User: The target is an SRPBCC family protein from an unclassified Chloroflexota bacterium.

Target sequence: MGHLRESFHINAPIDHVWDLGADARRMPEYDANTIEVQDCPDRIDWVGAKYTSVSRVMGRRLTGTNLTTKVDRPRLIEQEMELPGGGHAKITIELAESGGGTDQTMTIDYQLPGGLFAGVAEKLLSGSIERDIRHSNENFKALCEATVPVHA

Starting minibinder, 68 residues: FNFALPSIVHKLLRQAKKNYKKLKKVIDDDDDDDDDDDDAAKKRATLLLQIAALLYVILVILKNSEPD

Predicted structure:
């Protein structure tokens, strides 16, 4: 089982950060590997909210399903993701107000498909996975900061 | 609030290529290496098993994908 935890500061109000994150249809704007989101409600910040993410790799379409399992707006959202072939992830996002901005902590526990072979792959890829997640989070931060109303 | 783990296939493949390069170095190993035949054989076996595991996970993921 793989695990990672990343914290970073976003120079945007917590409600703005939350509202942007809760609009999962915008995920392709900051996650380079997601080409579209399907069957998605207007917001995902309620228990039972579900959507499908689609990625393309090597000429094939890969889908993952996401389910919101816990919400304490604007402080906490948890989601579970199912991967092609039986992999699974639990994603926890925590937000806290900090100095006029927002501190975000993302915690992910994941299990690749493939049983015992998945464990080997997880150990080998942990650094690369963490780096990609950091990159996606940096893009999310940039999107949040670029979309703050100037004279609200 | 999320990320696409489906990019994992590219990572699996890149890691398999990296392990393959390491394997070639161990096989191409010259007389300068310690002559611990057990250690060299274990290292080759470990790299082969890691490559096989990476390729198997790729196959499981792609088997459950759709043509574009």
């Amino acid at each position: 089982m793989g695990h990672l935890r990343e914290s970073f500061h976003i120079n945007a109000p917590i409600d703005h950060v939350w509202d942007l994150g809760a609009d999962a249809r915008r995920m392709p704007e900051y996650d380079a590997n997601t080409i579209e989101v399907q069957d998605c409600p207007d917001r995902i910040d309620w228990v039972g909210a579900k959507y499908t993410s689609v990625s393309r790799v090597m000429g094939r379409r890969l889908t993952g399903t996401n389910l919101t399992t816990k919400v304490d707006r604007p402080r906490l959202i948890e989601q579970e993701m199912e991967l092609p072939g039986g992999g699974h992830a639990k994603i926890t996002i925590e937000l806290a107000e900090s100095g006029g901005g927002t501190d975000q902590t993302m915690t992910i526990d994941y299990q690749l498909p493939g049983g015992l072979f998945a464990g080997v792959a997880e150990k080998l890829l942990s650094g690369s996975i963490e780096r990609d997640i950091r990159h996606s989070n940096e893009n999310f931060k940039a999107l949040c900061e670029a979309t703050v109303p100037v004279h609200a | 609030f999320n990320f696409a783990l489906p990019s994992i296939v590219h990572k699996l493949l890149r890691q398999a290529k990296k392990n393959y390069k390491k394997l070639k170095k161990v096989i191409d190993d010259d007389d300068d290496d310690d002559d611990d035949d057990d250690d060299a054989a274990k290292k080759r076996a470990t790299l082969l098993l890691q490559i096989a595991a990476l390729l198997y996970v790729i196959l499981v993921i792609l088997k459950n994908s759709e043509p574009d």

Where does it sit?

Advisor: Its N-terminus reaches into a largely hydrophobic cavity between the target's strands and helices. Its helices lie against target F117 through L125, and its tail follows target R56 through L62. All structures and binding effects here are model predictions, not experimental findings.

User: The first round mutates the binder with F1S and N19Q. F1 nestles among target W18, I93 and F140, while N19 grazes target L124. Does it bind more or less avidly?

Advisor: More avidly, the model suggests. S1 makes only light contacts, Q19 still grazes L124, and binder F3 gains target A89 and Y110. Removing bulk may let the N-terminus settle, though neither mutation is tested alone. This becomes the parent sequence.

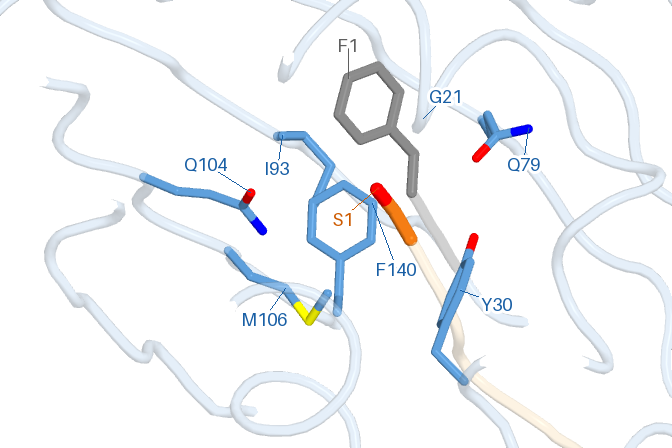
F1S near target Y30, I93 and F140, with the old side chain gray, the new orange and target residues blue. The close-ups each come from a single predicted structure, whose polar contacts are dashed; a bond that most other predictions lack is treated as absent in the text.

User: Binder E66 forms a backbone hydrogen bond with target R61. Does E66K lose or gain affinity relative to the parent sequence?

Advisor: Neither, by prediction, so the parent sequence stays. The bond survives, and because it joins backbones, the side chain's charge probably matters little.

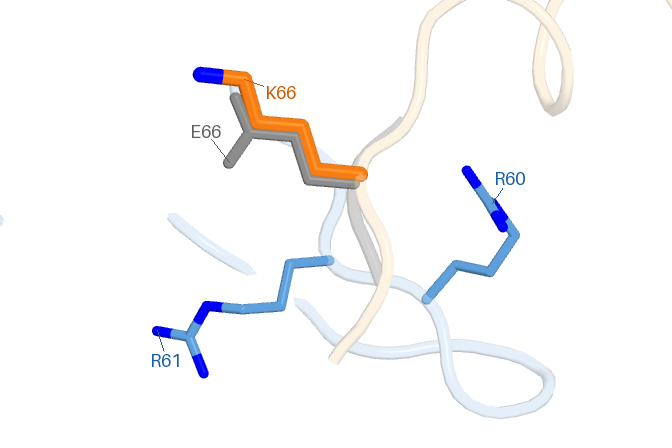
E66K beside target R60 and R61.

User: Binder P6 touches target N33, S55 and V57, and K11 forms a salt bridge with target D132. Would P6G with K11M raise or lower binding?

Advisor: Raise it, the model predicts, and both carry forward. G6 makes a backbone hydrogen bond to target S55, while M11 lies against target S128, I129 and D132 without the bridge. Glycine may allow a closer approach, and methionine may suit the partly nonpolar surface.

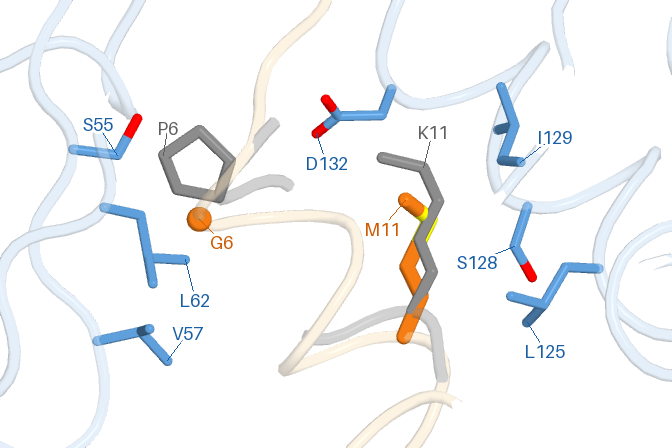
P6G and K11M near target S55, I129 and D132.

User: Binder L5 contacts target L62, T63, M81, L83 and P84. With L5P, would binding suffer?

Advisor: No, predicted binding improves, so L5P joins the parent sequence. P5 trades target L83 and P84 for G64, and binder R14 gains a salt bridge to target D132. Proline is often comfortable at a helix's start, and its compact ring plausibly fits this strand.

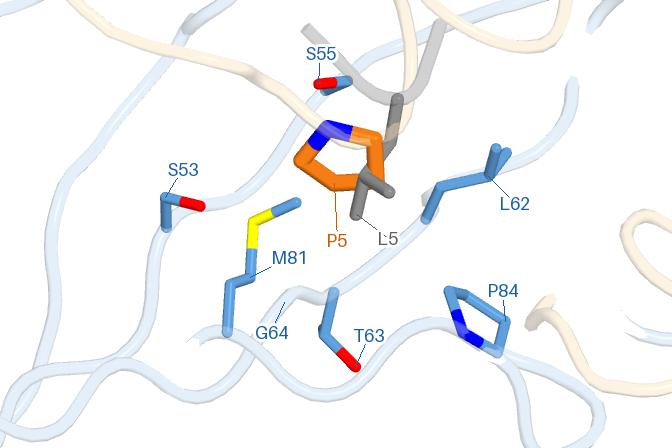
L5P against target L62, T63, G64 and M81.

User: Binder S1 brushes target Y30, and Q50 rests on target L124. Does S1P with Q50E leave binding unchanged?

Advisor: Yes, computed binding is about the same, and neither is kept. P1 only skims the cavity and E50 retains L124, so the interface apparently gains little.

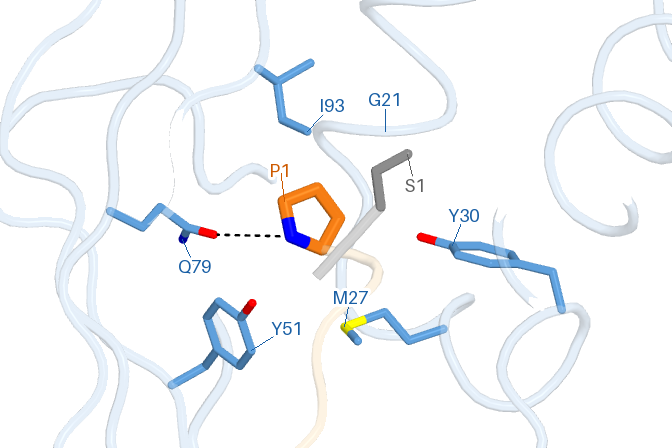
S1P near target M27, Y30 and I93, with the old binder laid onto the new pose.

User: Binder F3 sits among target M81, A89, I91, I108 and I133. Does F3Y help or harm binding?

Advisor: Neither, really, in the model, and the parent sequence stands. Y3 retains those neighbors except A89. The pocket seems to tolerate a hydroxyl without rewarding it.

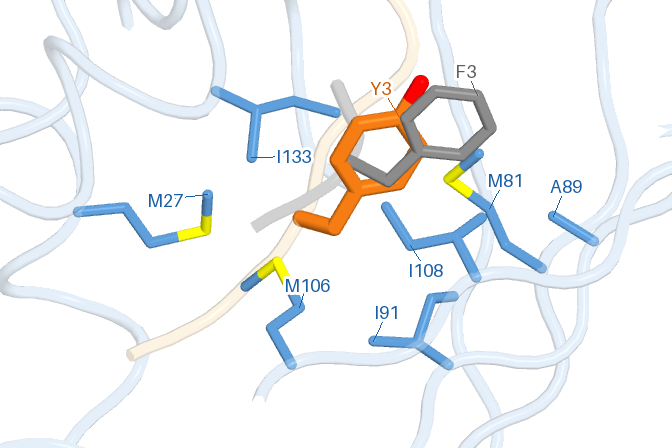
F3Y among target M81, I91, I108 and I133.

User: Next come S1P, F3L, I8V and L49F. Binder S1 brushes target Y30, F3 occupies that pocket, I8 touches target L83, and L49 has no steady partner. Is binding more or less avid?

Advisor: More avid, by prediction, and all four carry forward. P1 meets target F140, L3 keeps most pocket contacts, V8 retains L83, and F49 reaches target F117 and V120. That added hydrophobic contact could help, but the credit cannot be divided.

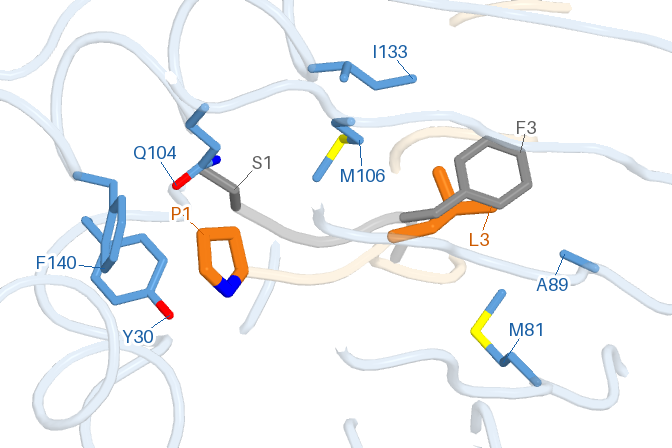
S1P and F3L near target M81, I133 and F140.

User: Binder Q15 lies against target L124 and L125, and S65 hydrogen-bonds to target R60. Do Q15G and S65R together lose or gain affinity?

Advisor: They lose a great deal of predicted affinity and are discarded. The pose shifts, G15 keeps only faint contacts, and R65 sits near R60 without the hydrogen bonds. Charge repulsion, lost packing or a helix loosened by glycine could each contribute.

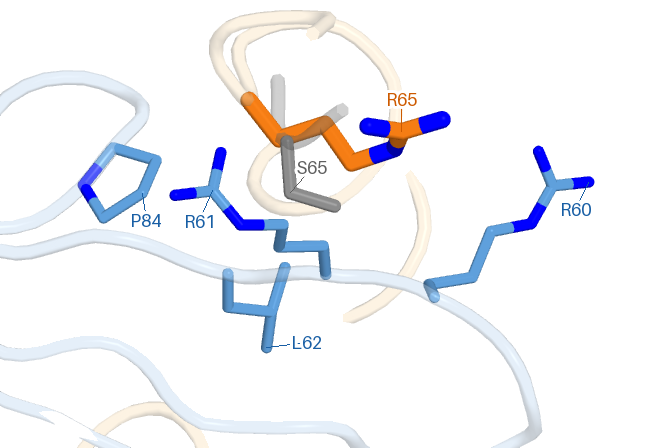
S65R beside target R60 and L62.

User: Binder N2 hydrogen-bonds to target Y51, N66 and Q79, and Q50 touches target L124. Would N2A with Q50E raise or lower binding?

Advisor: Neither; expected binding holds, and the parent sequence remains. A2 keeps only target M27, and E50 retains L124. The lost bonds may barely repay the cost of taking asparagine out of water.

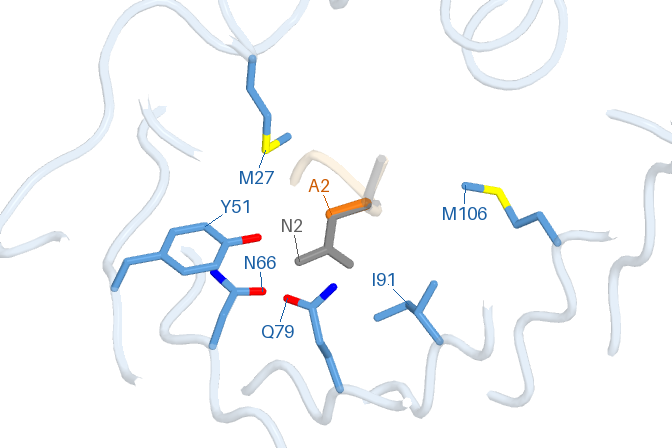
N2A near target M27, Y51, N66 and Q79.

User: Binder P1 touches target F140, and M11 contacts target Y110, L125 and E130. Would binding suffer with P1Y and M11K?

Advisor: Yes, modelled binding suffers, so both are dropped. Y1 adds contacts, including a hydrogen bond to target Q104, but K11 loses Y110 and binder L3 loses target M81. Bulk at 1 or lysine at 11 may be responsible, consistent with the earlier gains when each was removed.

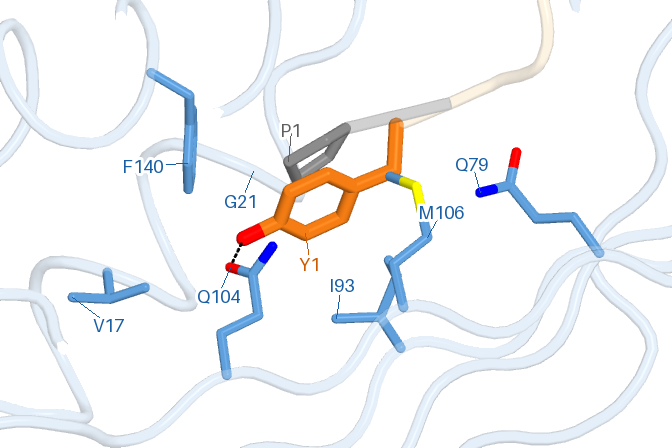
P1Y among target G21, I93, Q104 and F140.

User: Now take P1K, Q50D, L54H and K63N. Binder P1 touches target F140, Q50 and L54 meet target L124, and K63 grazes target R60. Is binding unchanged?

Advisor: No, predicted binding goes down, and none is kept. K1 hydrogen-bonds to target S136 and N137, while the others retain their neighbors. Burying lysine's charge, or setting polar histidine against target A121 and L124, may be costly.

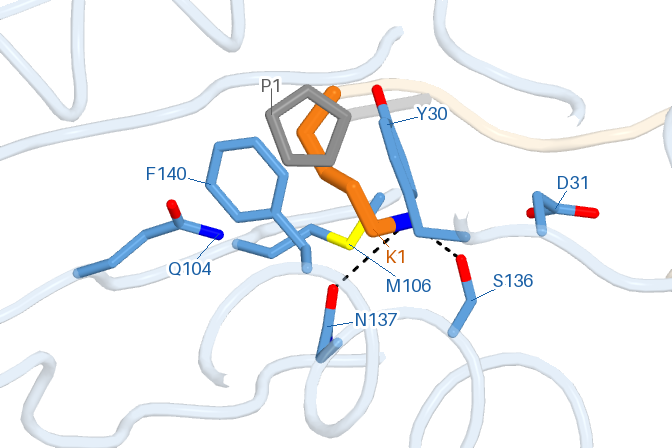
P1K near target S136, N137 and F140.

User: Binder N2 bonds to target Y51, N66 and Q79, and S65 to target R60. Do N2E and S65H help or harm?

Advisor: They harm computed binding, so the parent sequence stays. Of those bonds, E2 keeps only Y51, and H65 keeps a side-chain bond to R60 but loses the backbone one. Since alanine is tolerated at 2, a buried charge or the larger residue at 65 seems likelier to matter than N2's missing bonds.

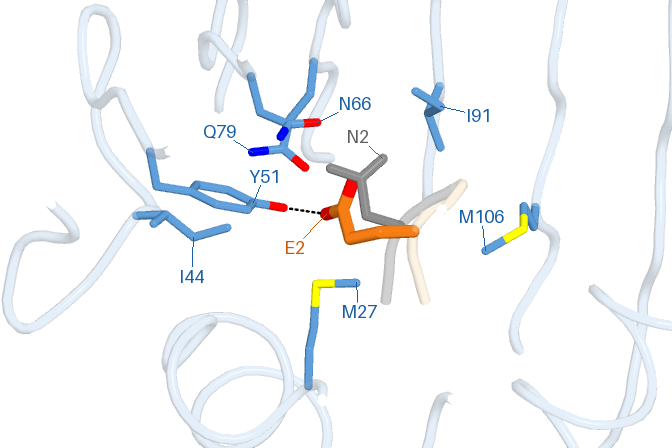
N2E near target Y51, N66 and Q79.

User: Binder F49 rests on target F117 and V120, and V60 on target P113. After F49Y and V60I, is binding more or less avid?

Advisor: Apparently neither; the prediction looks unchanged, and they are not adopted. Y49 keeps both partners and I60 adds target G85, suggesting room for these modest enlargements.

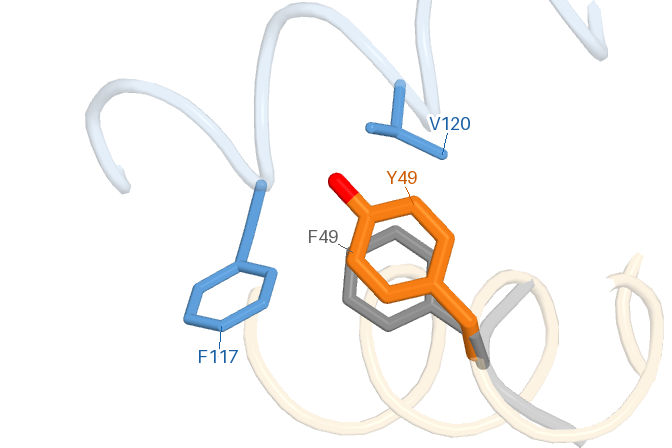
F49Y beside target F117 and V120.

User: Binder P5 lies against target L62, T63 and G64, and V57 against target L112 and F117. Does P5L with V57L lose or gain affinity?

Advisor: It loses heavily in the prediction and is set aside. L5 moves to target L83 and P84, L57 adds neighbors including target A118 and A121, and binder L3 loses target M81 and I91. Undoing the helpful proline probably contributes, though L57's share is unknown.

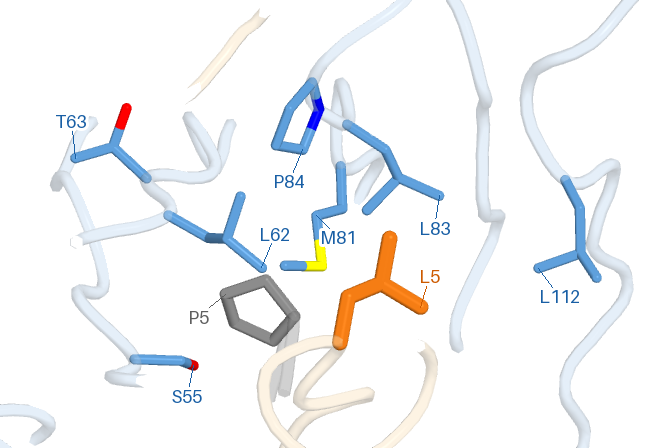
P5L near target L62, T63, L83 and P84.

User: Binder L62 contacts target M58, R60 and L62, while E66 pairs its backbone with target R61. Would L62R with E66I raise or lower binding?

Advisor: Lower it sharply, the model predicts, so neither carries forward. R62 loses target L62 and brings positive charge near R60, while I66 preserves the backbone bond. With lysine tolerated at 66, R62 is the likelier cause.

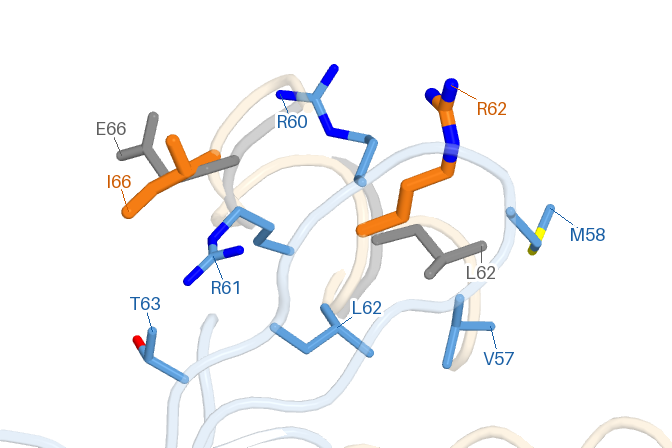
L62R and E66I along target M58, R60, R61 and L62.

User: Binder N2 bonds to target Y51, N66 and Q79, and V8 touches target L83. Would binding suffer with N2A and V8I?

Advisor: No, it is expected to hold steady, and the parent sequence stays. A2 retains only target M27, and I8 skims target L83 and L112. Again, N2's hydrogen bonds appear dispensable.

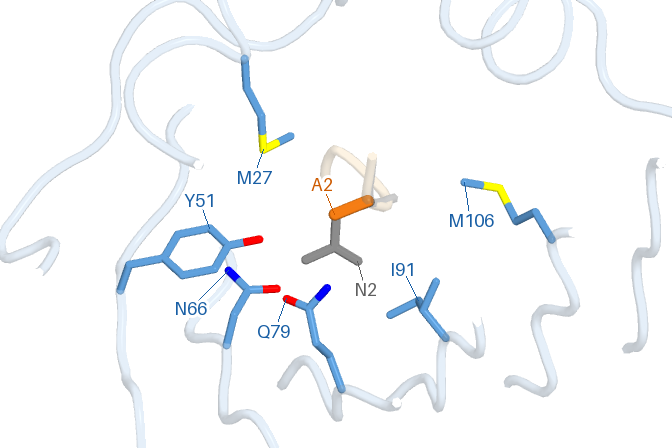
N2A near target M27, Y51 and Q79.

User: Which design is best overall?

Advisor: The one from round seven, predicted to bind far better than the start, with a confidently modelled interface. It carries F1P, F3L, L5P, P6G, I8V, K11M, N19Q and L49F.

Final sequence: PNLAPGSVVHMLLRQAKKQYKKLKKVIDDDDDDDDDDDDAAKKRATLLFQIAALLYVILVILKNSEPD

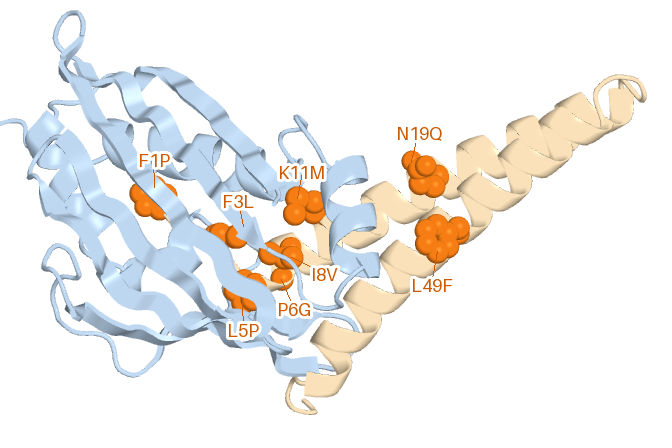
The final complex, with the target pale blue, the binder pale orange and side chains differing from the start as orange spheres.

User: What does this target want from a binder?

Advisor: The predictions favor a compact N-terminus: serine or proline at binder position 1, a hydrophobic side chain at 3 for the pocket around target I91 and I133, and proline then glycine at 5 and 6 against the strands. Proline at 5 is the only gain shown in isolation.

They also favor methionine at 11 and nonpolar residues at 49, 53, 54 and 57, covering target F117 through L124. Near target R60, the best design keeps leucine at 62 and serine at 65, with backbone pairing at 66 and a salt bridge from D68 to target R56. Positions 2, 50 and 66 tolerate some variation.

Based on combined mutations, the predictions disfavor bulk at 1, charge inside the cavity, glycine at 15 and arginine beside target R60. Extra contacts alone do not ensure better predicted binding.